Interviewer: The target is the bacterial circadian clock protein KaiB: MSRYRFTLFVAGDTARSQRAYASLRRICRERLGDEFEIELVDVVSEPEKAEAHRILTTPTVLKEHPEPRRRITGDLSDATRVMAALGMEPGWPDLLHPA

The starting binder is an antibody Fv, numbered sequentially along each chain: VH: EVQLQESGPSLVKPSQTLSLTCSVTGDSVTKLDGSWIRKFPGNKLEYMGYIDSEGDPSYHPSLKSRISITRDTSKNQYYLQLNSVTTEDTATYYCASNFYQVWGAGTTVTVSS VL: DIVLTQSPATLSVTPGDSVSLSCRASQSDVEFFHWYQQKSHESPRLLIKYVSQLHSGIPSRFSGSGSGTDFTLSINSVETEDFGMYFCQQKLVEFTTFGGGTKLEIK

Backbone model:
């Protein structure tokens, strides 16, 4: 089963980093239930990962899967903004059920 | 290299205010979160609270009525103020940076008559 | 509040033994989860960060694992310098909680 996959880039173990994770996880649970994964990357600990993805500011979320890949940077507290940027907009339930 | 060092009195009398300073070198407090943690004589650790990079503090609920965490960006220091201390506040006090996940050496404070 | 429960409270071992220390969180999805060592008269020393990442300068005999509510610190072949207190720590939505600690002592 393909699951949604996200990478969250943060800088250090700060309140800002924790809020970013909490916001993303909440949005994902509300929209996707349990069908997602979030990989956490601390750019202070792993600067080469940030460079490889051209991460210039934190927090930054990448939606890695499914296609298309998406990105949002900055405050993740506005669920509507985050869902729009990541292609997760609220709307009709998934009415397309390929068998 | 970021370093933190606590300073302040080693003895405080009950009902007084405990005031501690955390001096930071190697980076600016305007970039960092500053945290205060204490270790009681039973080897129990308590997270007291923090001040974020914007200067906004947050405190453990059990201490909220008597704690203040502040900073001075020109001196690159954090401060802890704990009012109305009792012997139960005897502990080793540490400051830490959450951004770099480093701690100071700690300072032991005894609250006694 | 999140409660971290460490076990055992005390672990007595001979140098060379391999050991595991347990920490259970009262809530799941605790990604900001760290392990500290504290020896007598020293400040806490970060060992493992974000569940399983070895902190710079920490010997590779230390490792961390876990998910959900169950986390483990493993020490492969304990050395005499490893005796002391071990604390787990987590942060979630501006709350930081420490476990009660595990004392690793010589048998």
């Amino acid at each position: 089963m393909s699951r949604y996959r996200f990478t969250l880039f943060v800088a250090g173990d700060t309140a800002r980093s924790q809020r970013a994770y909490a916001s993303l996880r909440r949005i994902c649970r509300e929209r996707l239930g349990d069908e997602f994964e979030i990989e956490l990357v601390d750019v202070v600990s792993e600067p080469e990962k940030a460079e490889a993805h051209r991460i210039l500011t934190t927090p930054t979320v990448l939606k890695e899967h499914p296609e298309p890949r998406r990105r949002i940077t900055g405050d993740l507290s506005d669920a509507t903004r985050v869902m729009a940027a990541l292609g997760m907009e609220p709307g009709w339930p998934d009415l397309l059920h390929p068998a | 290299e970021v370093q933190l060092q606590e300073s302040g009195p080693s003895l405080v009398k009950p009902s007084q205010t405990l005031s501690l300073t955390c001096s930071v070198t190697g980076d600016s407090v305007t970039k960092l979160d500053g945290s205060w943690i204490r270790k009681f004589p039973g080897n129990k650790l308590e997270y007291m609270g923090y001040i974020d990079s914007e200067g906004d503090p947050s405190y453990h609920p059990s201490l909220k009525s008597r704690i203040s965490i502040t900073r001075d960006t020109s001196k690159n220091q954090y401060y802890l103020q704990l009012n109305s201390v009792t012997t139960e506040d005897t502990a080793t006090y540490y400051c830490a940076s959450n951004f770099y996940q480093v701690w100071g050496a700690g300072t032991t404070v005894t609250v006694s008559s | 509040d999140i409660v971290l429960t460490q076990s055992p409270a005390t672990l007595s071992v001979t140098p060379g033994d391999s050991v595991s220390l347990s920490c259970r969180a009262s809530q799941s999805d605790v990604e900001f989860f760290h392990w500290y060592q504290q020896k007598s008269h020293e400040s806490p020393r970060l060992l493992i960060k974000y569940v399983s990442q070895l902190h710079s300068g920490i010997p590779s005999r230390f490792s961390g694992s876990g998910s959900g509510t169950d986390f483990t610190l493993s020490i492969n072949s304990v050395e005499t310098e490893d005796f002391g207190m071990y604390f787990c720590q987590q942060k979630l939505v501006e709350f930081t909680t420490f476990g009660g600690g595990t004392k690793l002592e010589i048998k």

Where do they meet?

Designer: The site spans KaiB's loop from Ala11 to Thr14, the following helix through Arg25, and the stretch from Leu40 to Lys49. All structures and binding effects here are computed from modelled interfaces, not measured. Each mutant is compared with the template, the best design so far.

Interviewer: What happens with heavy-chain aspartate 52 to asparagine, phenylalanine 99 to tryptophan and glutamine 101 to glutamate?

Designer: Predicted binding is much weaker, and no reliable pose emerges. In the template, Asp52 makes no lasting contact, Phe99 lies against KaiB's Ala11, Thr14 and Val44, and Gln101 touches its Asp13. Glutamate might repel that aspartate, but the substitutions aren't tested separately.

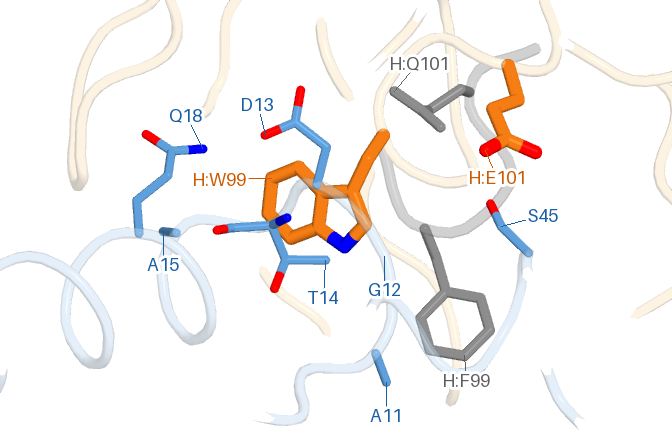
Heavy-chain phenylalanine 99 to tryptophan and glutamine 101 to glutamate, overlaid on the template's pose near KaiB's Asp13 and Thr14, with old side chains gray, new ones orange and target residues blue. Only one of the repeated predictions is pictured each time, with dashes for its possible hydrogen bonds; the text counts only contacts that most of the models share.

Interviewer: And light-chain glutamate 31 to proline?

Designer: That is predicted to improve binding, so it becomes the template. Both residues rest against KaiB's Tyr21, but proline offers a nonpolar ring and may stiffen CDR-L1. Elsewhere, light-chain Gln53 gains a hydrogen bond to the target's Glu46, while some contacts with its Asp13 and Val44 fade.

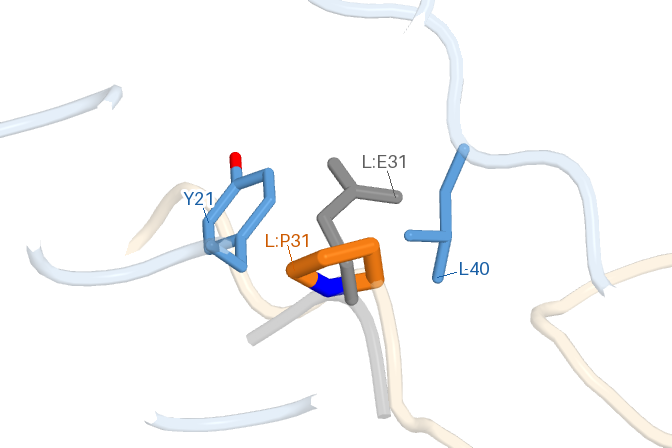
Light-chain glutamate 31 to proline, with KaiB's Tyr21 and Leu40.

Interviewer: What about light-chain phenylalanine 32 to arginine with leucine 92 to aspartate?

Designer: The pair is predicted to impair binding severely. Phe32 nestles among KaiB's Asp13, Ser17, Gln18, Tyr21 and Leu40. Arginine forms a salt bridge with Asp13 and still touches Gln18, but leaves the rest. Position 92 loses its faint contact with the target's Gln18.

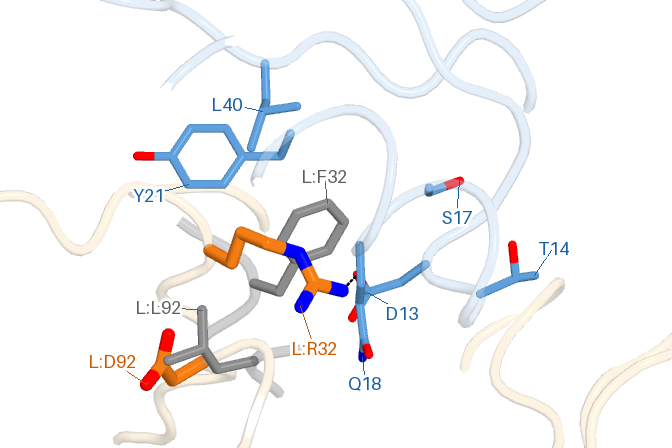
Light-chain phenylalanine 32 to arginine and leucine 92 to aspartate, near KaiB's Asp13, Gln18 and Tyr21.

Interviewer: Take heavy-chain aspartate 33 to serine and asparagine 98 to arginine, plus light-chain glutamine 53 to tyrosine.

Designer: Predicted binding is far weaker, and the model cannot place the antibody with confidence. The original Asp33 and Asn98 touch KaiB's Thr14, Asn98 bonds to its Asp13 backbone to backbone, and Gln53 bonds to its Glu46. Which change matters is unclear.

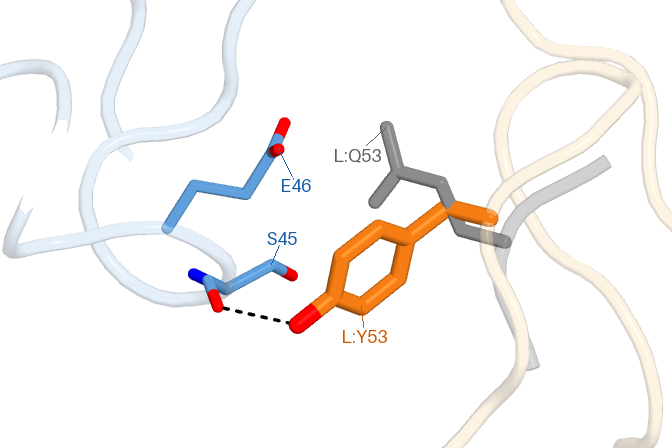
Light-chain glutamine 53 to tyrosine, with KaiB's Ser45 and Glu46.

Interviewer: How about heavy-chain aspartate 33 to isoleucine and tyrosine 50 to glutamine, with light-chain valine 93 to alanine?

Designer: These are predicted to impair binding greatly. The heavy-chain positions let go of KaiB's Thr14 and Ala15. Ala93 keeps a backbone hydrogen bond to the target's Gln18 but lacks valine's packing against Gln18 and Arg19. The combined loss of contact probably explains it.

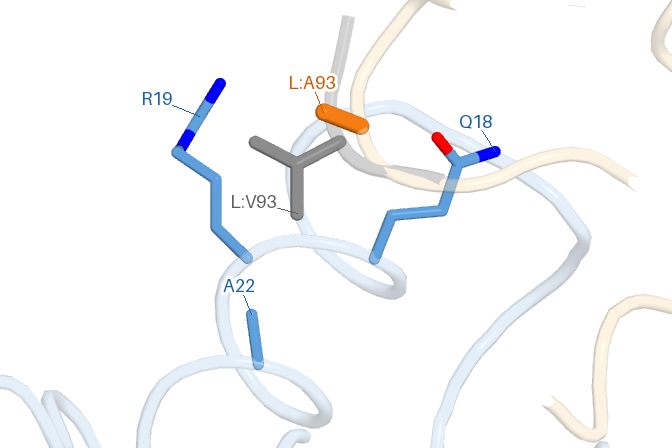
Light-chain valine 93 to alanine, with KaiB's Gln18, Arg19 and Ala22.

Interviewer: Suppose light-chain phenylalanine 32 to arginine comes with leucine 92 to phenylalanine.

Designer: Predicted binding is again much weaker. Arg32 pairs with KaiB's Asp13 and hydrogen-bonds to its Gln18, while Phe92 finds no stable contact. Similar results with such different residues at 92 suggest that polar bonds cannot replace the ring at 32.

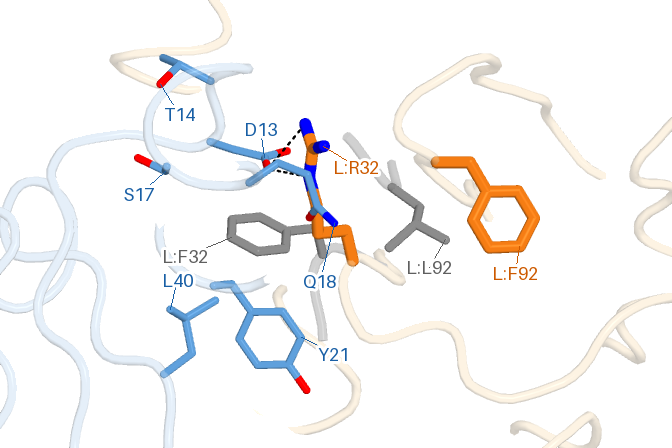
Light-chain phenylalanine 32 to arginine and leucine 92 to phenylalanine, near KaiB's Asp13, Gln18 and Tyr21.

Interviewer: What of heavy-chain phenylalanine 99 to lysine, with light-chain glutamine 53 to threonine and lysine 91 to serine?

Designer: Predicted binding is stronger, and all three enter the template. Ser91 replaces a salt bridge to KaiB's Asp13 with a hydrogen bond, and adds a backbone bond to its Gln18. Lys99 keeps only the target's Thr14, and Thr53 loses its Glu46. Serine may fit more comfortably beside Asp13, but the contacts don't readily explain the gain.

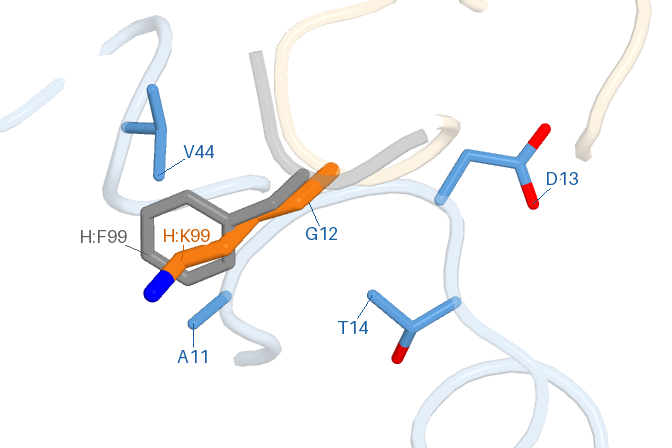
Heavy-chain phenylalanine 99 to lysine, with KaiB's Ala11 through Thr14 and Val44.

Interviewer: And light-chain threonine 53 to lysine with leucine 92 to serine?

Designer: Together they are predicted to improve binding, and both are kept. Where threonine had no partner, lysine reaches KaiB's Glu46 and forms a salt bridge, despite the like charge of the target's Lys49 nearby. Ser92 gives up leucine's contact with the target's Tyr21, while light-chain Val93 settles against its Arg19 and Ala22. Either substitution could contribute.

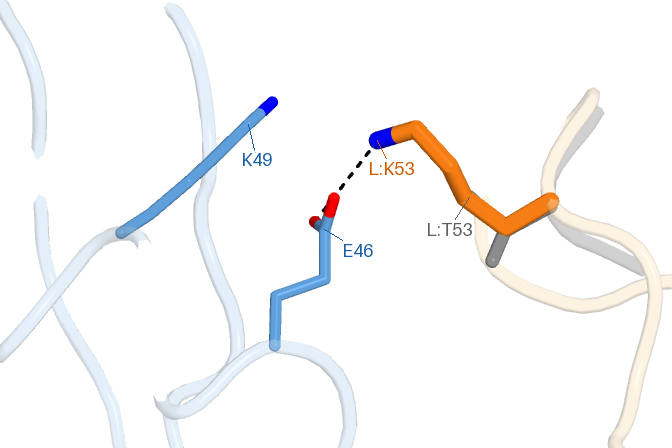
Light-chain threonine 53 to lysine, with KaiB's Glu46 and Lys49.

Interviewer: What does heavy-chain asparagine 98 to phenylalanine do?

Designer: Predicted binding is about the same, so the template stands. Asparagine now only grazes KaiB's Asp13 and Thr14. Phenylalanine leans on Asp13 and restores the backbone hydrogen bond, to no evident advantage.

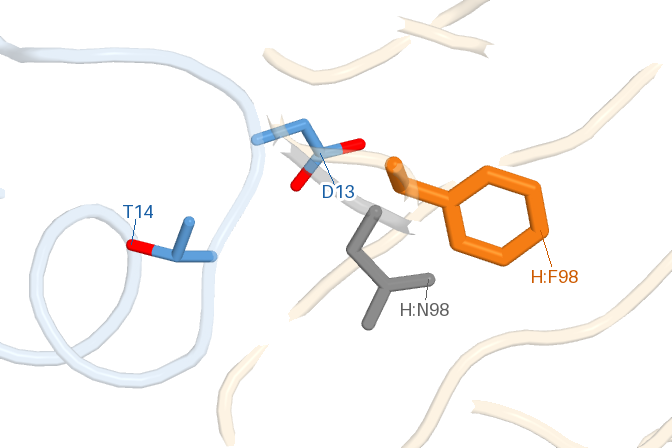
Heavy-chain asparagine 98 to phenylalanine, with KaiB's Asp13 and Thr14.

Interviewer: Light-chain valine 30 to asparagine?

Designer: The prediction hardly moves, and valine stays. Neither residue holds a contact with KaiB, and small gains and losses elsewhere seem to cancel.

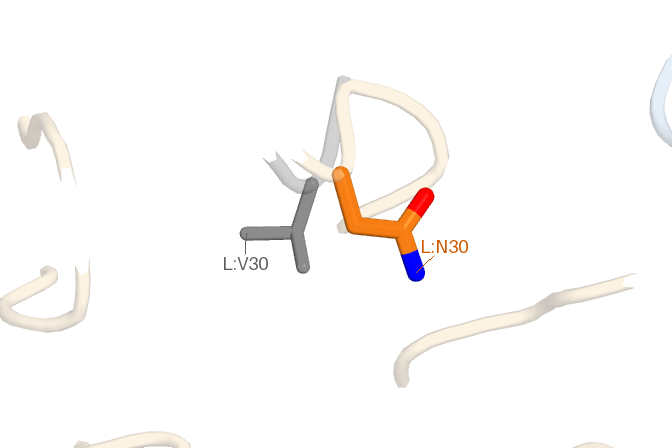
Light-chain valine 30 to asparagine, with no target residue close enough to draw.

Interviewer: Consider heavy-chain tyrosine 50 to tryptophan, with light-chain proline 31 to valine and phenylalanine 32 to asparagine.

Designer: Predicted binding is far weaker, with no trustworthy pose. The template's Tyr50 covers KaiB's Ala15, while Pro31 and Phe32 share its Tyr21 and Leu40. Losing the phenylalanine is a plausible cause, though not an isolated one.

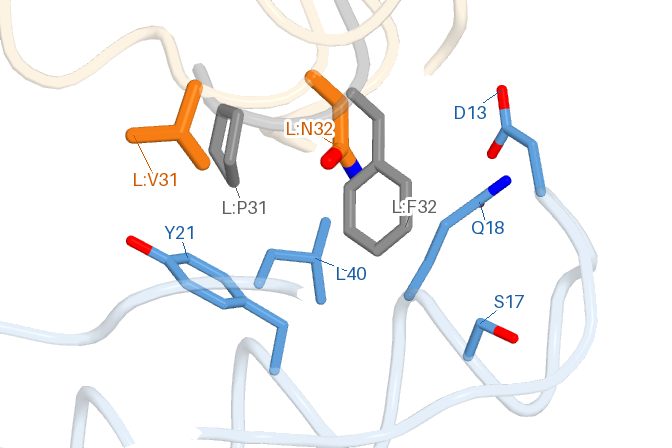
Light-chain proline 31 to valine and phenylalanine 32 to asparagine, overlaid on the template's pose near KaiB's Tyr21 and Leu40.

Interviewer: And heavy-chain lysine 99 to arginine?

Designer: Predicted binding is essentially unchanged, so lysine remains. The contact moves from KaiB's Thr14 to its Val44, and heavy-chain Asn98 picks up Thr14. Either long, positive side chain seems acceptable.

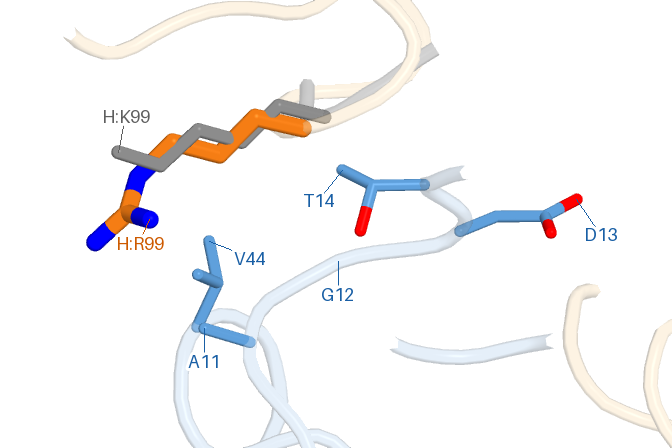
Heavy-chain lysine 99 to arginine, near KaiB's Thr14 and Val44.

Interviewer: What about light-chain aspartate 29 to tryptophan with histidine 34 to arginine?

Designer: That mutant is predicted to impair binding. Tryptophan still touches KaiB's Arg25 but forfeits aspartate's salt bridge to it and hydrogen bond to Tyr21. Arg34 turns histidine's hydrogen bond with the target's Asp13 into a salt bridge, while light-chain Ser91 loses its own bond there. The new charge pair apparently doesn't cover the losses.

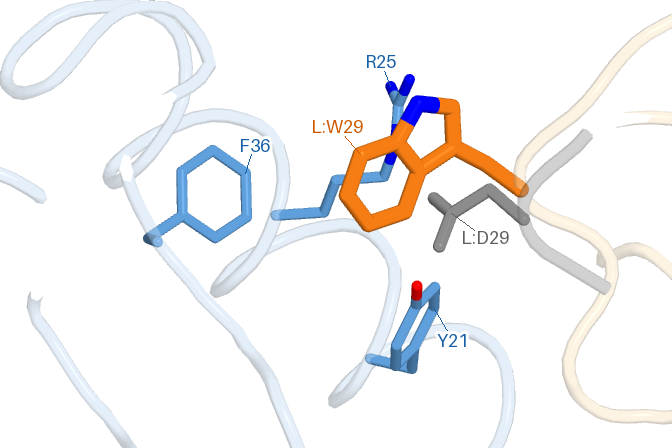
Light-chain aspartate 29 to tryptophan, with KaiB's Tyr21, Arg25 and Phe36.

Interviewer: Light-chain lysine 49 to glutamine?

Designer: It is predicted to leave binding much as it is, and isn't adopted. This framework lysine hydrogen-bonds to KaiB's Ser45, whereas glutamine only brushes Ser45 and Asp42. That bond appears dispensable.

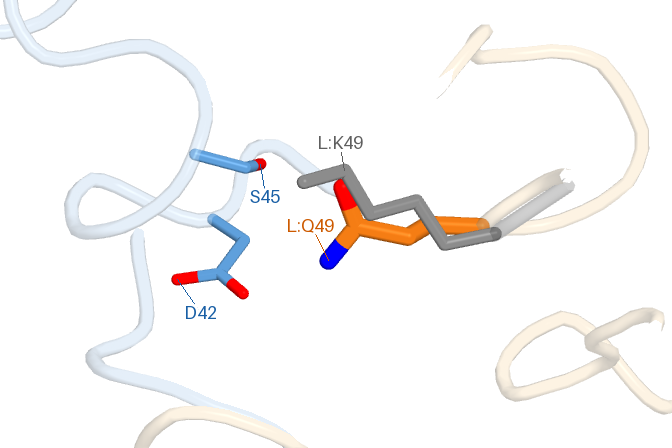
Light-chain lysine 49 to glutamine, with KaiB's Asp42 and Ser45.

Interviewer: How does light-chain proline 31 to phenylalanine fare with tyrosine 50 to histidine?

Designer: Predicted binding is much weaker. Phe31 keeps KaiB's Tyr21 but trades Leu40 for Arg25, and light-chain Asp29 loses contacts with Tyr21 and Arg25, perhaps through crowding. Tyr50 hydrogen-bonds to both the target's Asp13 backbone and its Asp42; the shorter histidine bonds to Asp13 but misses Asp42. New polar contacts elsewhere don't seem to compensate.

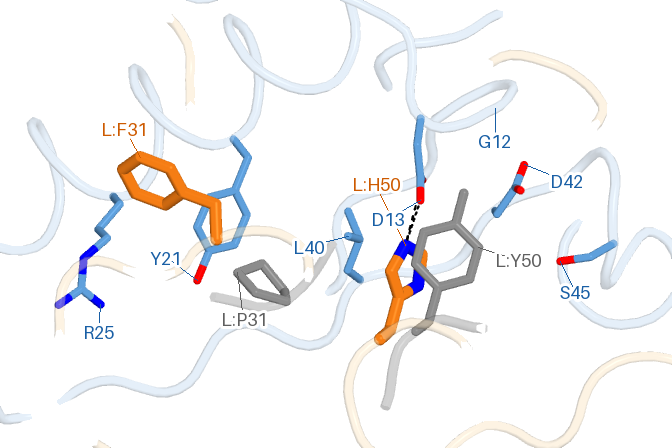
Light-chain proline 31 to phenylalanine and tyrosine 50 to histidine, near KaiB's Asp13, Tyr21, Arg25 and Asp42.

Interviewer: And light-chain phenylalanine 32 to isoleucine?

Designer: This alone is predicted to impair binding sharply. Isoleucine retains KaiB's Asp13, Gln18 and Leu40 but misses Ser17 and Tyr21. Being hydrophobic is apparently not enough; the site seems to suit a broad, flat ring.

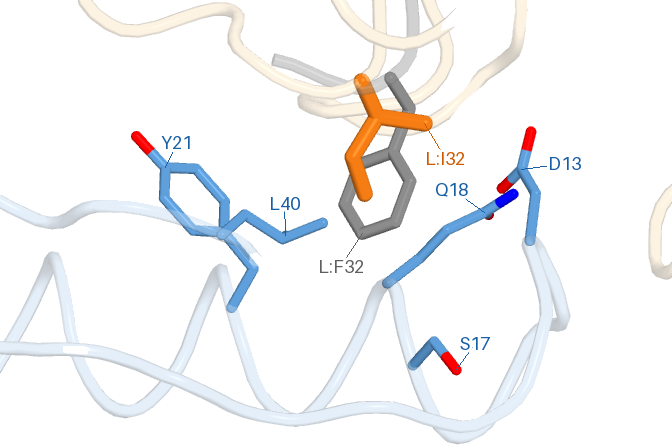
Light-chain phenylalanine 32 to isoleucine, with KaiB's Asp13, Ser17, Gln18, Tyr21 and Leu40.

Interviewer: What about heavy-chain tyrosine 100 to isoleucine with light-chain phenylalanine 32 to valine?

Designer: Predicted binding is weaker. Val32 touches only KaiB's Gln18, and Ile100 scarcely reaches its Val44, where tyrosine rested. The pose shifts, pulling heavy-chain Asp33 off the target's Thr14 and Ala15. Contacts gained in the shift might explain why the penalty is milder than with Ile32.

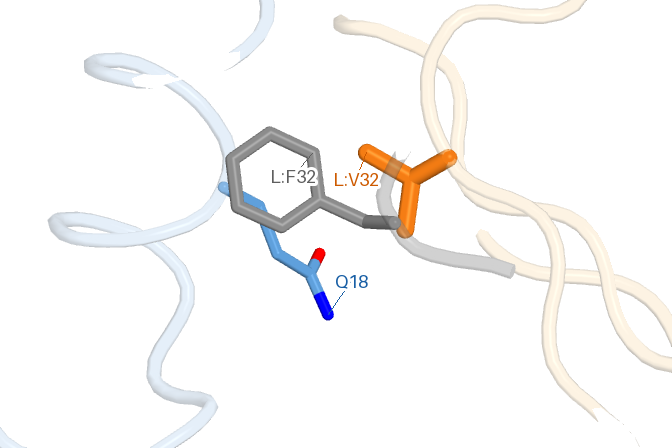
Light-chain phenylalanine 32 to valine beside KaiB's Gln18, with the template overlaid on the mutant's pose.

Interviewer: Which design comes out best overall?

Designer: The one with heavy-chain Lys99 and light-chain Pro31, Lys53, Ser91 and Ser92. Its predicted binding is far stronger than the starting antibody's, and its interface is modelled with confidence: VH: EVQLQESGPSLVKPSQTLSLTCSVTGDSVTKLDGSWIRKFPGNKLEYMGYIDSEGDPSYHPSLKSRISITRDTSKNQYYLQLNSVTTEDTATYYCASNKYQVWGAGTTVTVSS VL: DIVLTQSPATLSVTPGDSVSLSCRASQSDVPFFHWYQQKSHESPRLLIKYVSKLHSGIPSRFSGSGSGTDFTLSINSVETEDFGMYFCQQSSVEFTTFGGGTKLEIK

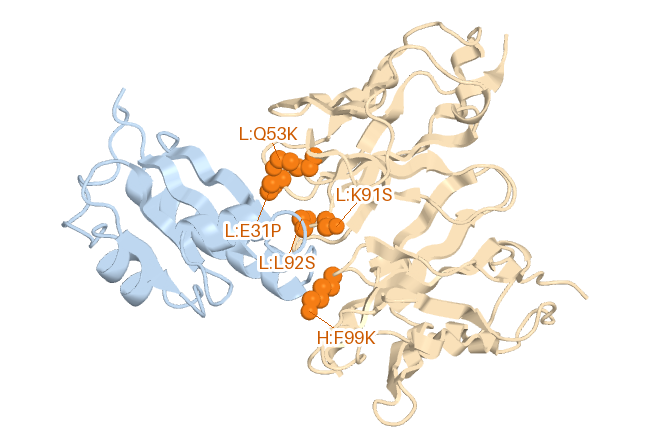
The whole final complex, with KaiB pale blue, the antibody pale orange and side chains that differ from the start as orange spheres.

Interviewer: So what does KaiB want from a binder?

Designer: The predictions most clearly favor phenylalanine at light-chain 32, with proline at 31, against the target's Tyr21 and Leu40. Around its Asp13 they favor hydrogen bonds from light-chain His34, Tyr50 and Ser91. Complementary charges flank these, with light-chain Asp29 facing KaiB's Arg25 and light-chain Lys53 facing its Glu46. Heavy-chain Asp33 and Tyr50 cover the target's Thr14 and Ala15, and light-chain Val93 meets its helix, though support for these side chains comes from combined substitutions.

Heavy-chain 98 and 99 and light-chain 30 and 49 tolerate some change. The predictions argue against replacing the ring at light-chain 32, or giving up established contacts for a salt bridge to KaiB's Asp13.